Editing a nanobody against a Lysinibacillus 4'-phosphopantetheinyl transferase domain-containing protein

Target sequence: MTKCNQLNIYLYKTQHVNKYNSDLFKRFLLLKEAGLADVQFQYGPYGKPFVHVPDVHFNISHSGQYLAGAVSTCSFIGIDIERIKPIDFDCIDFFMSEKEISYFKEIRLKEEKLDYFYTIWTLKEAYSKMLGMGLHMKLTEISMDNQQIKPTLKDVFCHSIRVDNLYRLSLICSQEMNLNVIHITEDLIIQELKHNQFI

Starting nanobody, numbered sequentially along the chain: EVQLVESGGGLVQTGDSLRLSCAASGSTSGINSSAWFRQAPGKQRELVARVDSDGSTYYADFAKVRFTISRDTAKQTVYLQMSSLRPEDTAVYYCAVPKGIDVYWGQGTQVTVSS

Computed backbone of the complex, before any changes:
């Protein structure tokens, strides 16, 4: 089915991410993309929210002023967004593979180093979230630098983009997807939830 | 919050051995990796060794033969056994654990290796 190969990634920009607008966003995603009203969220052992509905997969992330999220009825998904900012690169020894570290050290321009750093970090966070493993995953044993993962897993599809030139957004899917990025506002979220008598 | 306290540094001679200790306290659940870094005067901080929660270890090239990292989970302590020390091993040694894209650091312990 062609709709199973479509994935909408929602970006909600707000002045301050908080519990209220994060809950509104999660309910909006499930209503809009899965037709689910009045859901009860459950949480996995590593904090990933889920719902007890077969074949509904969703994931959210936030950084700075953005909430990012997606829902699929066909693919396992993981999403991560991070505000790009200057950082000491000491942490690369905890999440980059030896190949990634070698390549990272060869990058000469600081802006390119920073871009590579956040690309690898957000891809690995998204992958860990798709699998629901949290920090149990040995991220240093996985290489993302060729958009390929060692063949311990079937079908992994990686996507990574800049948002407002200030954020890195990465998505991992268990099948090939055509992606749409949709910017939404709080007013649209509230209108959708009120129309369906959620709030 | 995690607190890290290093100990075991000091002044030694070329060829000597030292064992550094890093005691972790506070909210230590969820820590899946611990590492030793070092920083010599005027140089950038560099990885020495890492140990993961399953016992897997990783070493910088200069450390592979002469240094051993280990963990005592009962004591919440990570060790660095350093053997055949050389003057170029002179540095402040730091214990580290990851916090997302940041790192929790100890205060460091000085190791000085004289000729």
């Amino acid at each position: 089915m062609t709709k199973c190969n479509q994935l909408n990634i929602y970006l909600y920009k707000t002045q301050h991410v908080n519990k209220y607008n994060s809950d509104l966003f999660k309910r909006f995603l499930l209503l809009k993309e899965a037709g689910l009203a009045d859901v009860q969220f459950q949480y996995g052992p590593y904090g990933k929210p889920f719902v007890h509905v077969p074949d509904v997969h969703f994931n959210i992330s936030h950084s700075g002023q953005y909430l990012a999220g997606a829902v699929s009825t066909c693919s396992f998904i993981g999403i991560d967004i991070e505000r790009i900012k200057p950082i000491d690169f000491d942490c690369i020894d905890f999440f980059m593979s030896e190949k990634e570290i070698s390549y990272f050290k060869e990058i000469r321009l600081k802006e390119e180093k920073l871009d590579y750093f956040y690309t690898i970090w957000t891809l690995k966070e998204a992958y860990s979230k798709m699998l629901g493993m949290g920090l149990h995953m040995k991220l240093t044993e996985i290489s993302m630098d060729n958009q390929q993962i060692k063949p311990t897993l079937k079908d992994v599809f990686c996507h990574s983009i800049r948002v407002d030139n200030l954020y890195r957004l990465s998505l991992i899917c268990s099948q090939e997807m055509n992606l749409n990025v949709i910017h939404i506002t709080e007013d649209l979220i509230i209108q959708e939830l009120k129309h369906n008598q959620f709030i | 919050e995690v607190q890290l306290v290093e100990s075991g540094g000091g002044l030694v001679q070329t060829g000597d051995s030292l064992r550094l200790s890093c005691a972790a306290s506070g909210s230590t659940s969820g820590i899946n990796s611990s590492a030793w870094f070092r920083q010599a005067p005027g140089k950038q901080r560099e990885l020495v060794a890492r140990v993961d929660s399953d016992g897997s270890t990783y070493y910088a090239d200069f450390a592979k033969v002469r240094f051993t990292i280990s963990r005592d989970t009962a004591k919440q302590t990570v060790y660095l056994q350093m053997s055949s020390l050389r003057p170029e091993d002179t540095a402040v040694y730091y214990c580290a654990v990851p916090k997302g894209i940041d790192v929790y650091w100890g205060q460091g312990t000085q190791v000085t290796v004289s000729s």

All structures and binding outcomes here were predicted by computer, not measured.

1. The predicted binding verdict for N32Q in the binder was steady. In CDR1, N32 had rested against the target's L135 and hydrogen-bonded to its backbone. The longer glutamine kept the contact but lost the bond, apparently at little cost. The starting design remained the parent sequence.

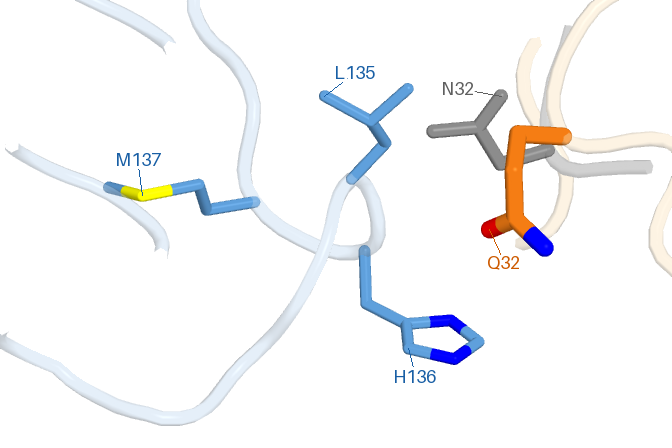
N32Q beside target residues L135, H136 and M137, with the old side chain in gray, the new one in orange and the target's residues in blue. The close-ups each come from a single predicted structure, whose polar contacts are dashed; the discussion ignores those that don't recur across predictions.

2. The P98R variant's predicted grip on the target was far looser than before. The CDR3 proline had sat against the target's F94, and with arginine there the binder could not be placed reliably. Swapping a compact, rigid residue for a long, charged one may have unsettled the loop in this sequence. The edit was dropped.

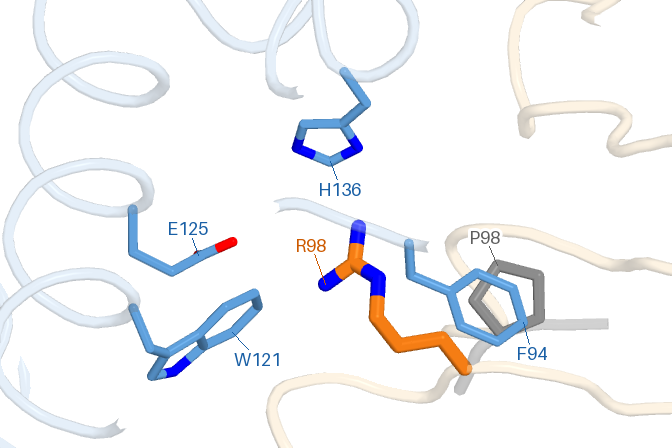
P98R with target residues F94, W121, E125 and H136.

3. Once S29F+P98Q was made, the binder was expected to grip far more loosely than the parent sequence. S29 in CDR1 had made no lasting contact, while P98 had met the target's F94. No dependable complex emerged, and the blame could not be divided between the edits. Neither was kept.

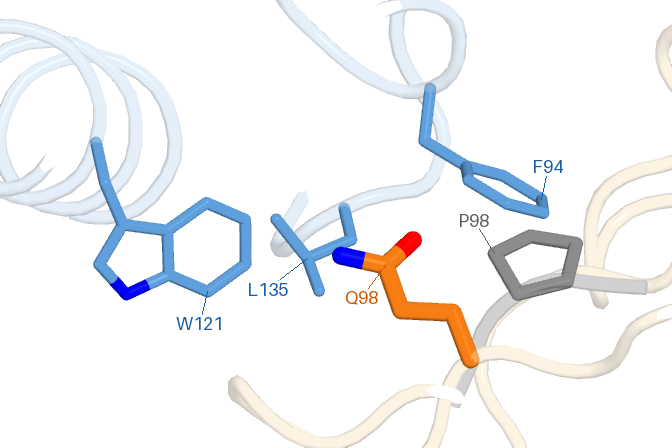
P98Q with target residues F94, W121 and L135.

4. For the binder carrying D52E+Y58H, predicted association was favored over the parent sequence. In CDR2, position 52 lost its faint contact with the target's K138, and H58 just reached the target's E98. Elsewhere, the binder's A96 met the target's F94, and its P98 and V103 reached F95, while N32, D54 and I101 lost some packing. Closer seating on the two phenylalanines may explain the gain, though the edited residues' own contacts did not. This became the parent sequence.

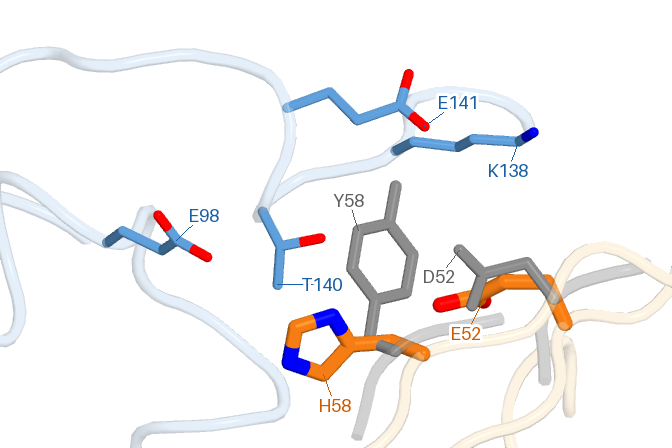
D52E+Y58H with target residues E98, K138, T140 and E141.

5. The modelled verdict for S34Y+S56R was weaker binding. In CDR1, Y34 lost the serine's light contact with the target's F94. In CDR2, R56 formed a salt bridge with the target's E141 but also pressed against K138. Repulsion between those positive charges may have outweighed the bridge, although the tyrosine could also have contributed. Both edits were discarded.

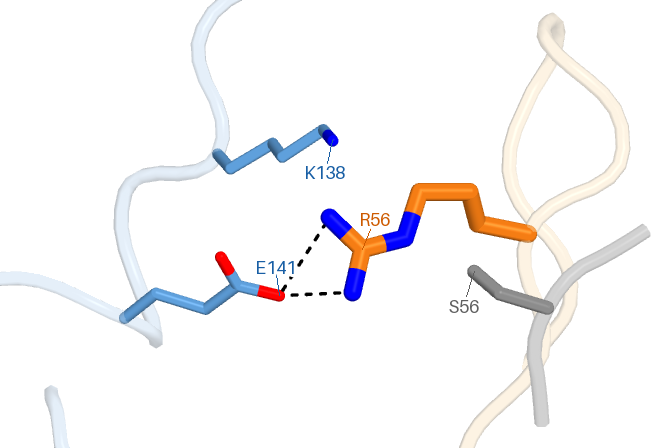
S56R with target residues K138 and E141.

6. The N32Q variant, now built on D52E+Y58H, had a predicted grip no tighter or looser than before. Glutamine gave up the hydrogen bond to the backbone of the target's L135 and leaned on that residue instead, seemingly an even trade. The parent sequence was unchanged.

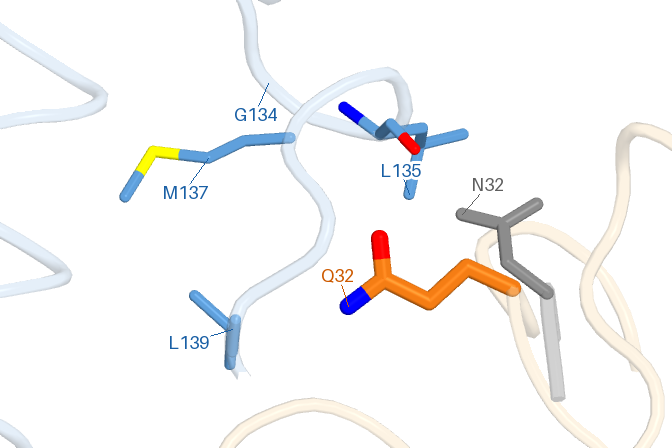
N32Q with target residues G134, L135, M137 and L139.

7. Once P98R was made on this parent sequence, the binder was predicted to grip more tightly. Arginine kept the proline's contacts with the target's F94 and F95 and extended to L139, suggesting that its long hydrocarbon stem suited this hydrophobic patch. The binder's F37, E52 and W105 also gained contacts with the target's D93, K138 and C91, respectively. The same edit had fared badly in variant 2, so its value evidently depended on D52E+Y58H. It was carried forward.

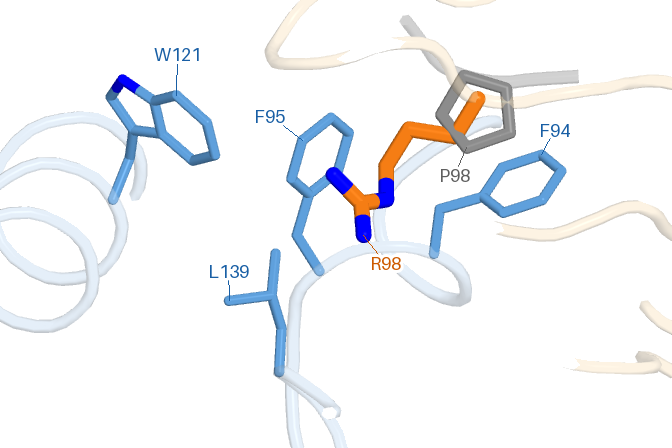
P98R with target residues F94, F95, W121 and L139.

8. With R50Q+A96L, computed association was strongly disfavored relative to the parent sequence. R50 in CDR2 had hydrogen-bonded to the target's T140 and D93 backbone while lying against F94, which A96 in CDR3 also touched. The variant had no trustworthy binding position. Glutamine may have been too short to bridge those sites, or leucine too bulky beside F94. Both were rejected.

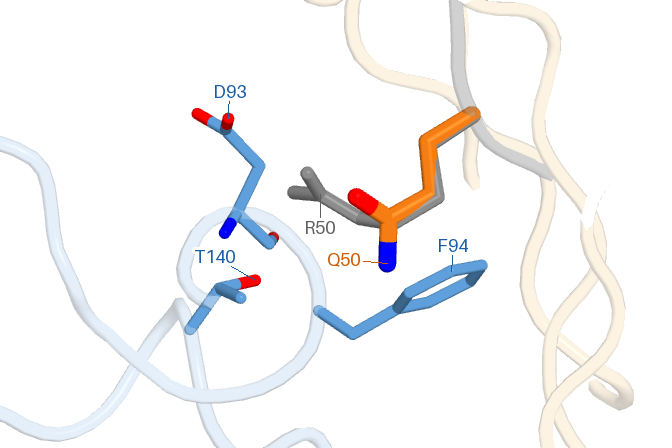
R50Q, laid onto the earlier design's pose, with target residues D93, F94 and T140.

9. The predicted verdict for S33T+R50Y was much weaker binding. Both original residues had touched the target's F94, and the model found no convincing arrangement without them. Tyrosine probably could not reproduce arginine's hydrogen bonds, and threonine's extra methyl may have crowded the ring. The parent sequence stood.

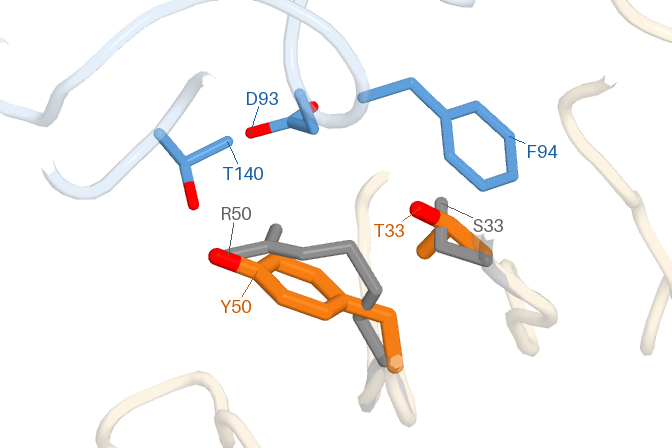
S33T+R50Y, laid onto the earlier design's pose, with target residues D93, F94 and T140.

10. The N32D+S33H variant's modelled grip was far looser than before. N32 had bonded to the backbone of the target's L135, and S33 had lain against F94. Aspartate added a negative charge and histidine a bulky ring, and either could have upset the fit. The binder's placement became uncertain, and neither edit was retained.

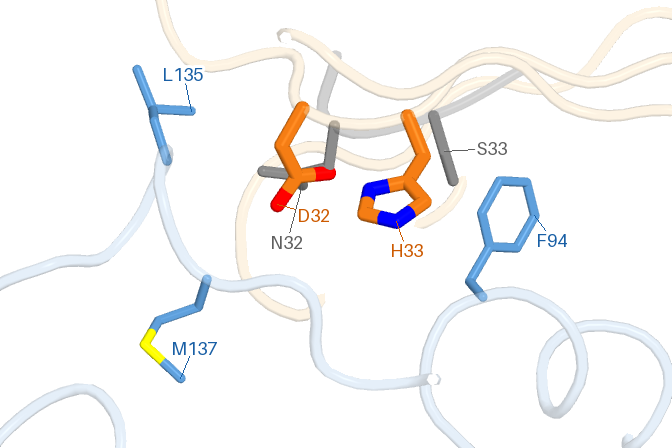
N32D+S33H with target residues F94, L135 and M137.

11. Once S53F+D102N was made, the binder was expected to grip more tightly than the parent sequence. S53 in CDR2 had made no steady contact, but phenylalanine reached the target's L135 and H136, a loop surface suited to an aromatic ring. Position 102 in CDR3 made no lasting contact before or after. The ring was the more visible explanation, but removing a negative charge may also have helped. Both edits entered the parent sequence.

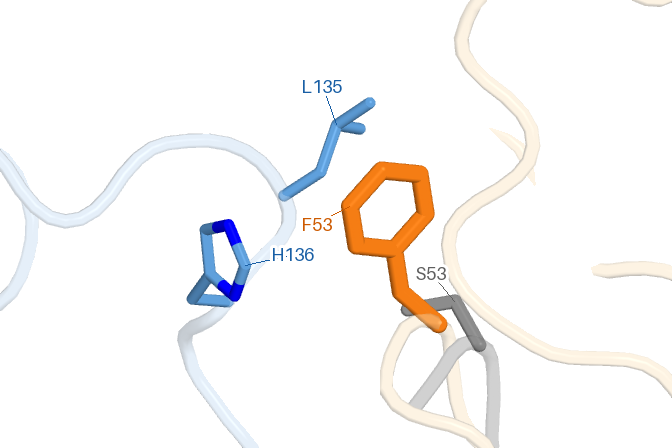
S53F with target residues L135 and H136.

12. For the binder carrying N32F+S33G, predicted association was heavily disfavored. N32 had by now only grazed the target's G134 and L135, while S33 still met F94. No reliable complex was obtained. Glycine may have removed support for F94 and loosened CDR1, or the new ring may not have fitted. The pair was dropped.

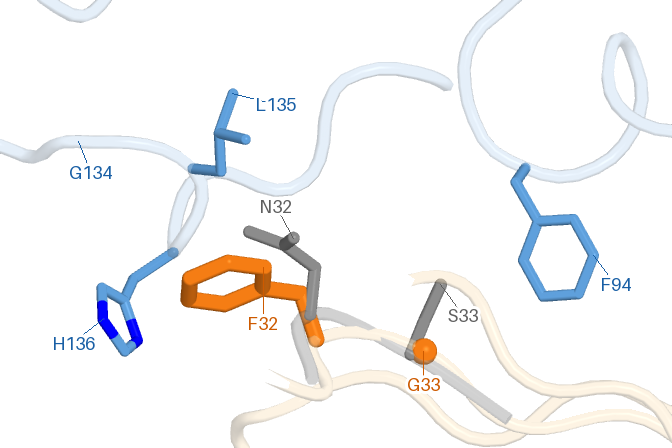
N32F+S33G with target residues F94, G134, L135 and H136.

13. The computed verdict for S33V+R98I was sharply weakened binding. S33 had touched the target's F94, and R98 had spanned F94, F95 and L139. With two branched hydrophobic replacements, the binder could not be positioned with confidence, suggesting that shape and reach mattered more here than greasiness alone. Neither was adopted.

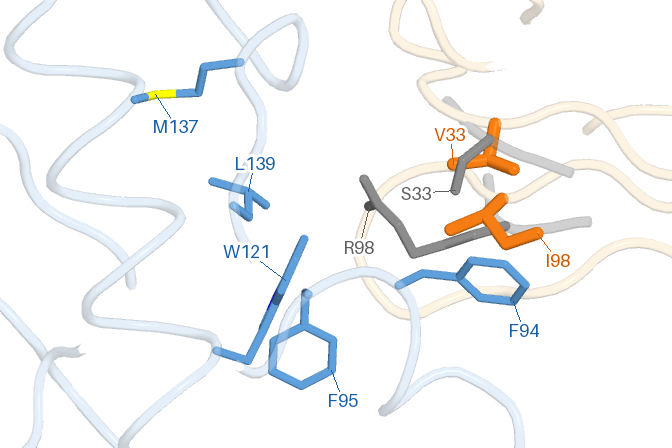
S33V+R98I with target residues F94, F95, W121, M137 and L139.

14. The S34F+F53H variant's predicted grip was about the same as before. F34 brushed the target's F94, as serine had. H53 kept contact with the target's L135 but lost H136, so a smaller, more polar ring seemed adequate, at least alongside F34. The parent sequence stayed as it was.

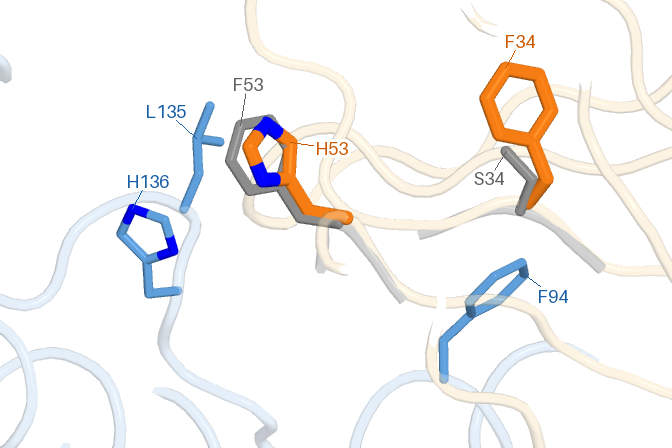
S34F+F53H with target residues F94, L135 and H136.

15. Once R50K+I101T was made, the binder was predicted to grip far more loosely. Lysine kept the hydrogen bond to the target's D93 backbone but lost F94 and T140. In CDR3, I101 had nestled among the target's F117, Y118 and W121, whereas the smaller, polar threonine held only W121 of these and met E125. The binder's F53 also shifted from the target's L135 to M137. Both edits thinned hydrophobic contacts, so either could explain the decline, and both were discarded.

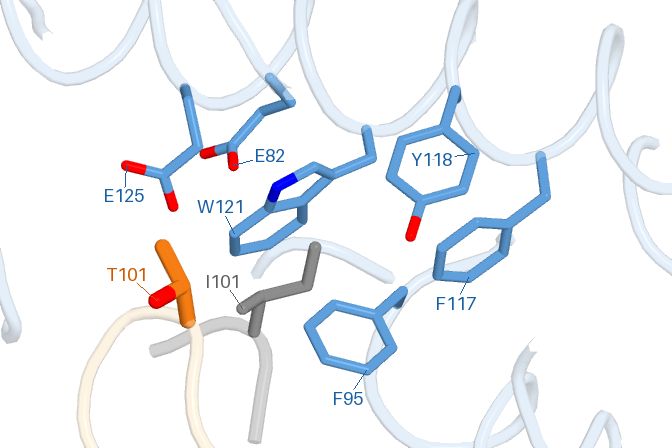
I101T with target residues E82, F95, F117, Y118, W121 and E125.

16. With N32Q+R98P, modelled association was strongly disfavored relative to the parent sequence. Q32 settled against the target's L135, but proline kept only F94, giving up F95 and L139. The binder's framework R45 lost its salt bridge to the target's D90, and F53 left L135, although I101 and V103 gained some packing. Since N32Q alone had been neutral in earlier sequences, losing the arginine was the likelier cause. The variant was set aside.

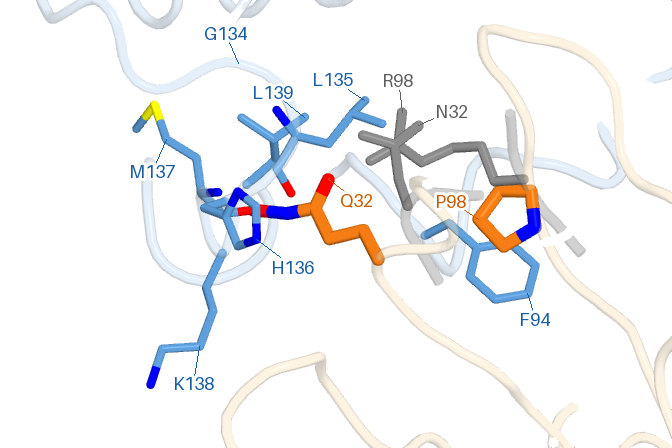
N32Q+R98P with target residues F94, G134, L135, H136, M137, K138 and L139.

17. The predicted verdict for I101Y was much weaker binding. Tyrosine kept the target's W121, reached F95, E125, L135 and L139, and hydrogen-bonded to the E125 backbone, but it left F117 and Y118. The binder's R45, F53 and W105 lost packing too. As with threonine, leaving the aromatic cluster probably cost more than the new contacts repaid. The edit was rejected.

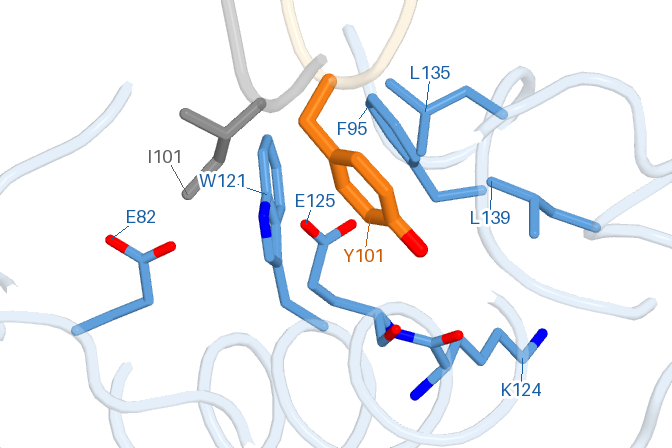
I101Y with target residues E82, F95, W121, K124, E125, L135 and L139.

The best design overall was variant 11, carrying D52E+S53F+Y58H+P98R+D102N. It had a confidently modelled interface and was predicted to bind far better than the starting nanobody.

Final sequence: EVQLVESGGGLVQTGDSLRLSCAASGSTSGINSSAWFRQAPGKQRELVARVEFDGSTHYADFAKVRFTISRDTAKQTVYLQMSSLRPEDTAVYYCAVRKGINVYWGQGTQVTVSS

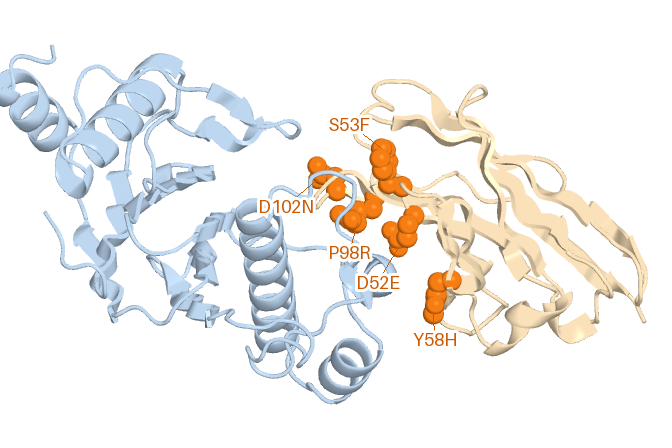
The whole final complex, with the target in pale blue, the binder in pale orange and side chains that differ from the start as orange spheres.

The predictions favored a binder that closely surrounded the target's F94 and F95. That meant small side chains at binder positions 33, 35 and 96, hydrophobic support from F37 and V103, and, once D52E+Y58H was present, a long arginine at 98 reaching the target's L139. They also favored isoleucine at 101 against the target's F117, Y118 and W121, and arginine at 50 linking the target's D93 backbone, F94 and T140. Around that core, the best design placed a ring at 53 against the target's L135, with complementary charges in binder R45 by target D90 and binder D54 by target K138.

The predictions argued against replacing the binder's S33 or R50, although those edits were only ever made in pairs. They also discouraged threonine or tyrosine at 101 and, more tentatively, a positive charge beside the target's K138.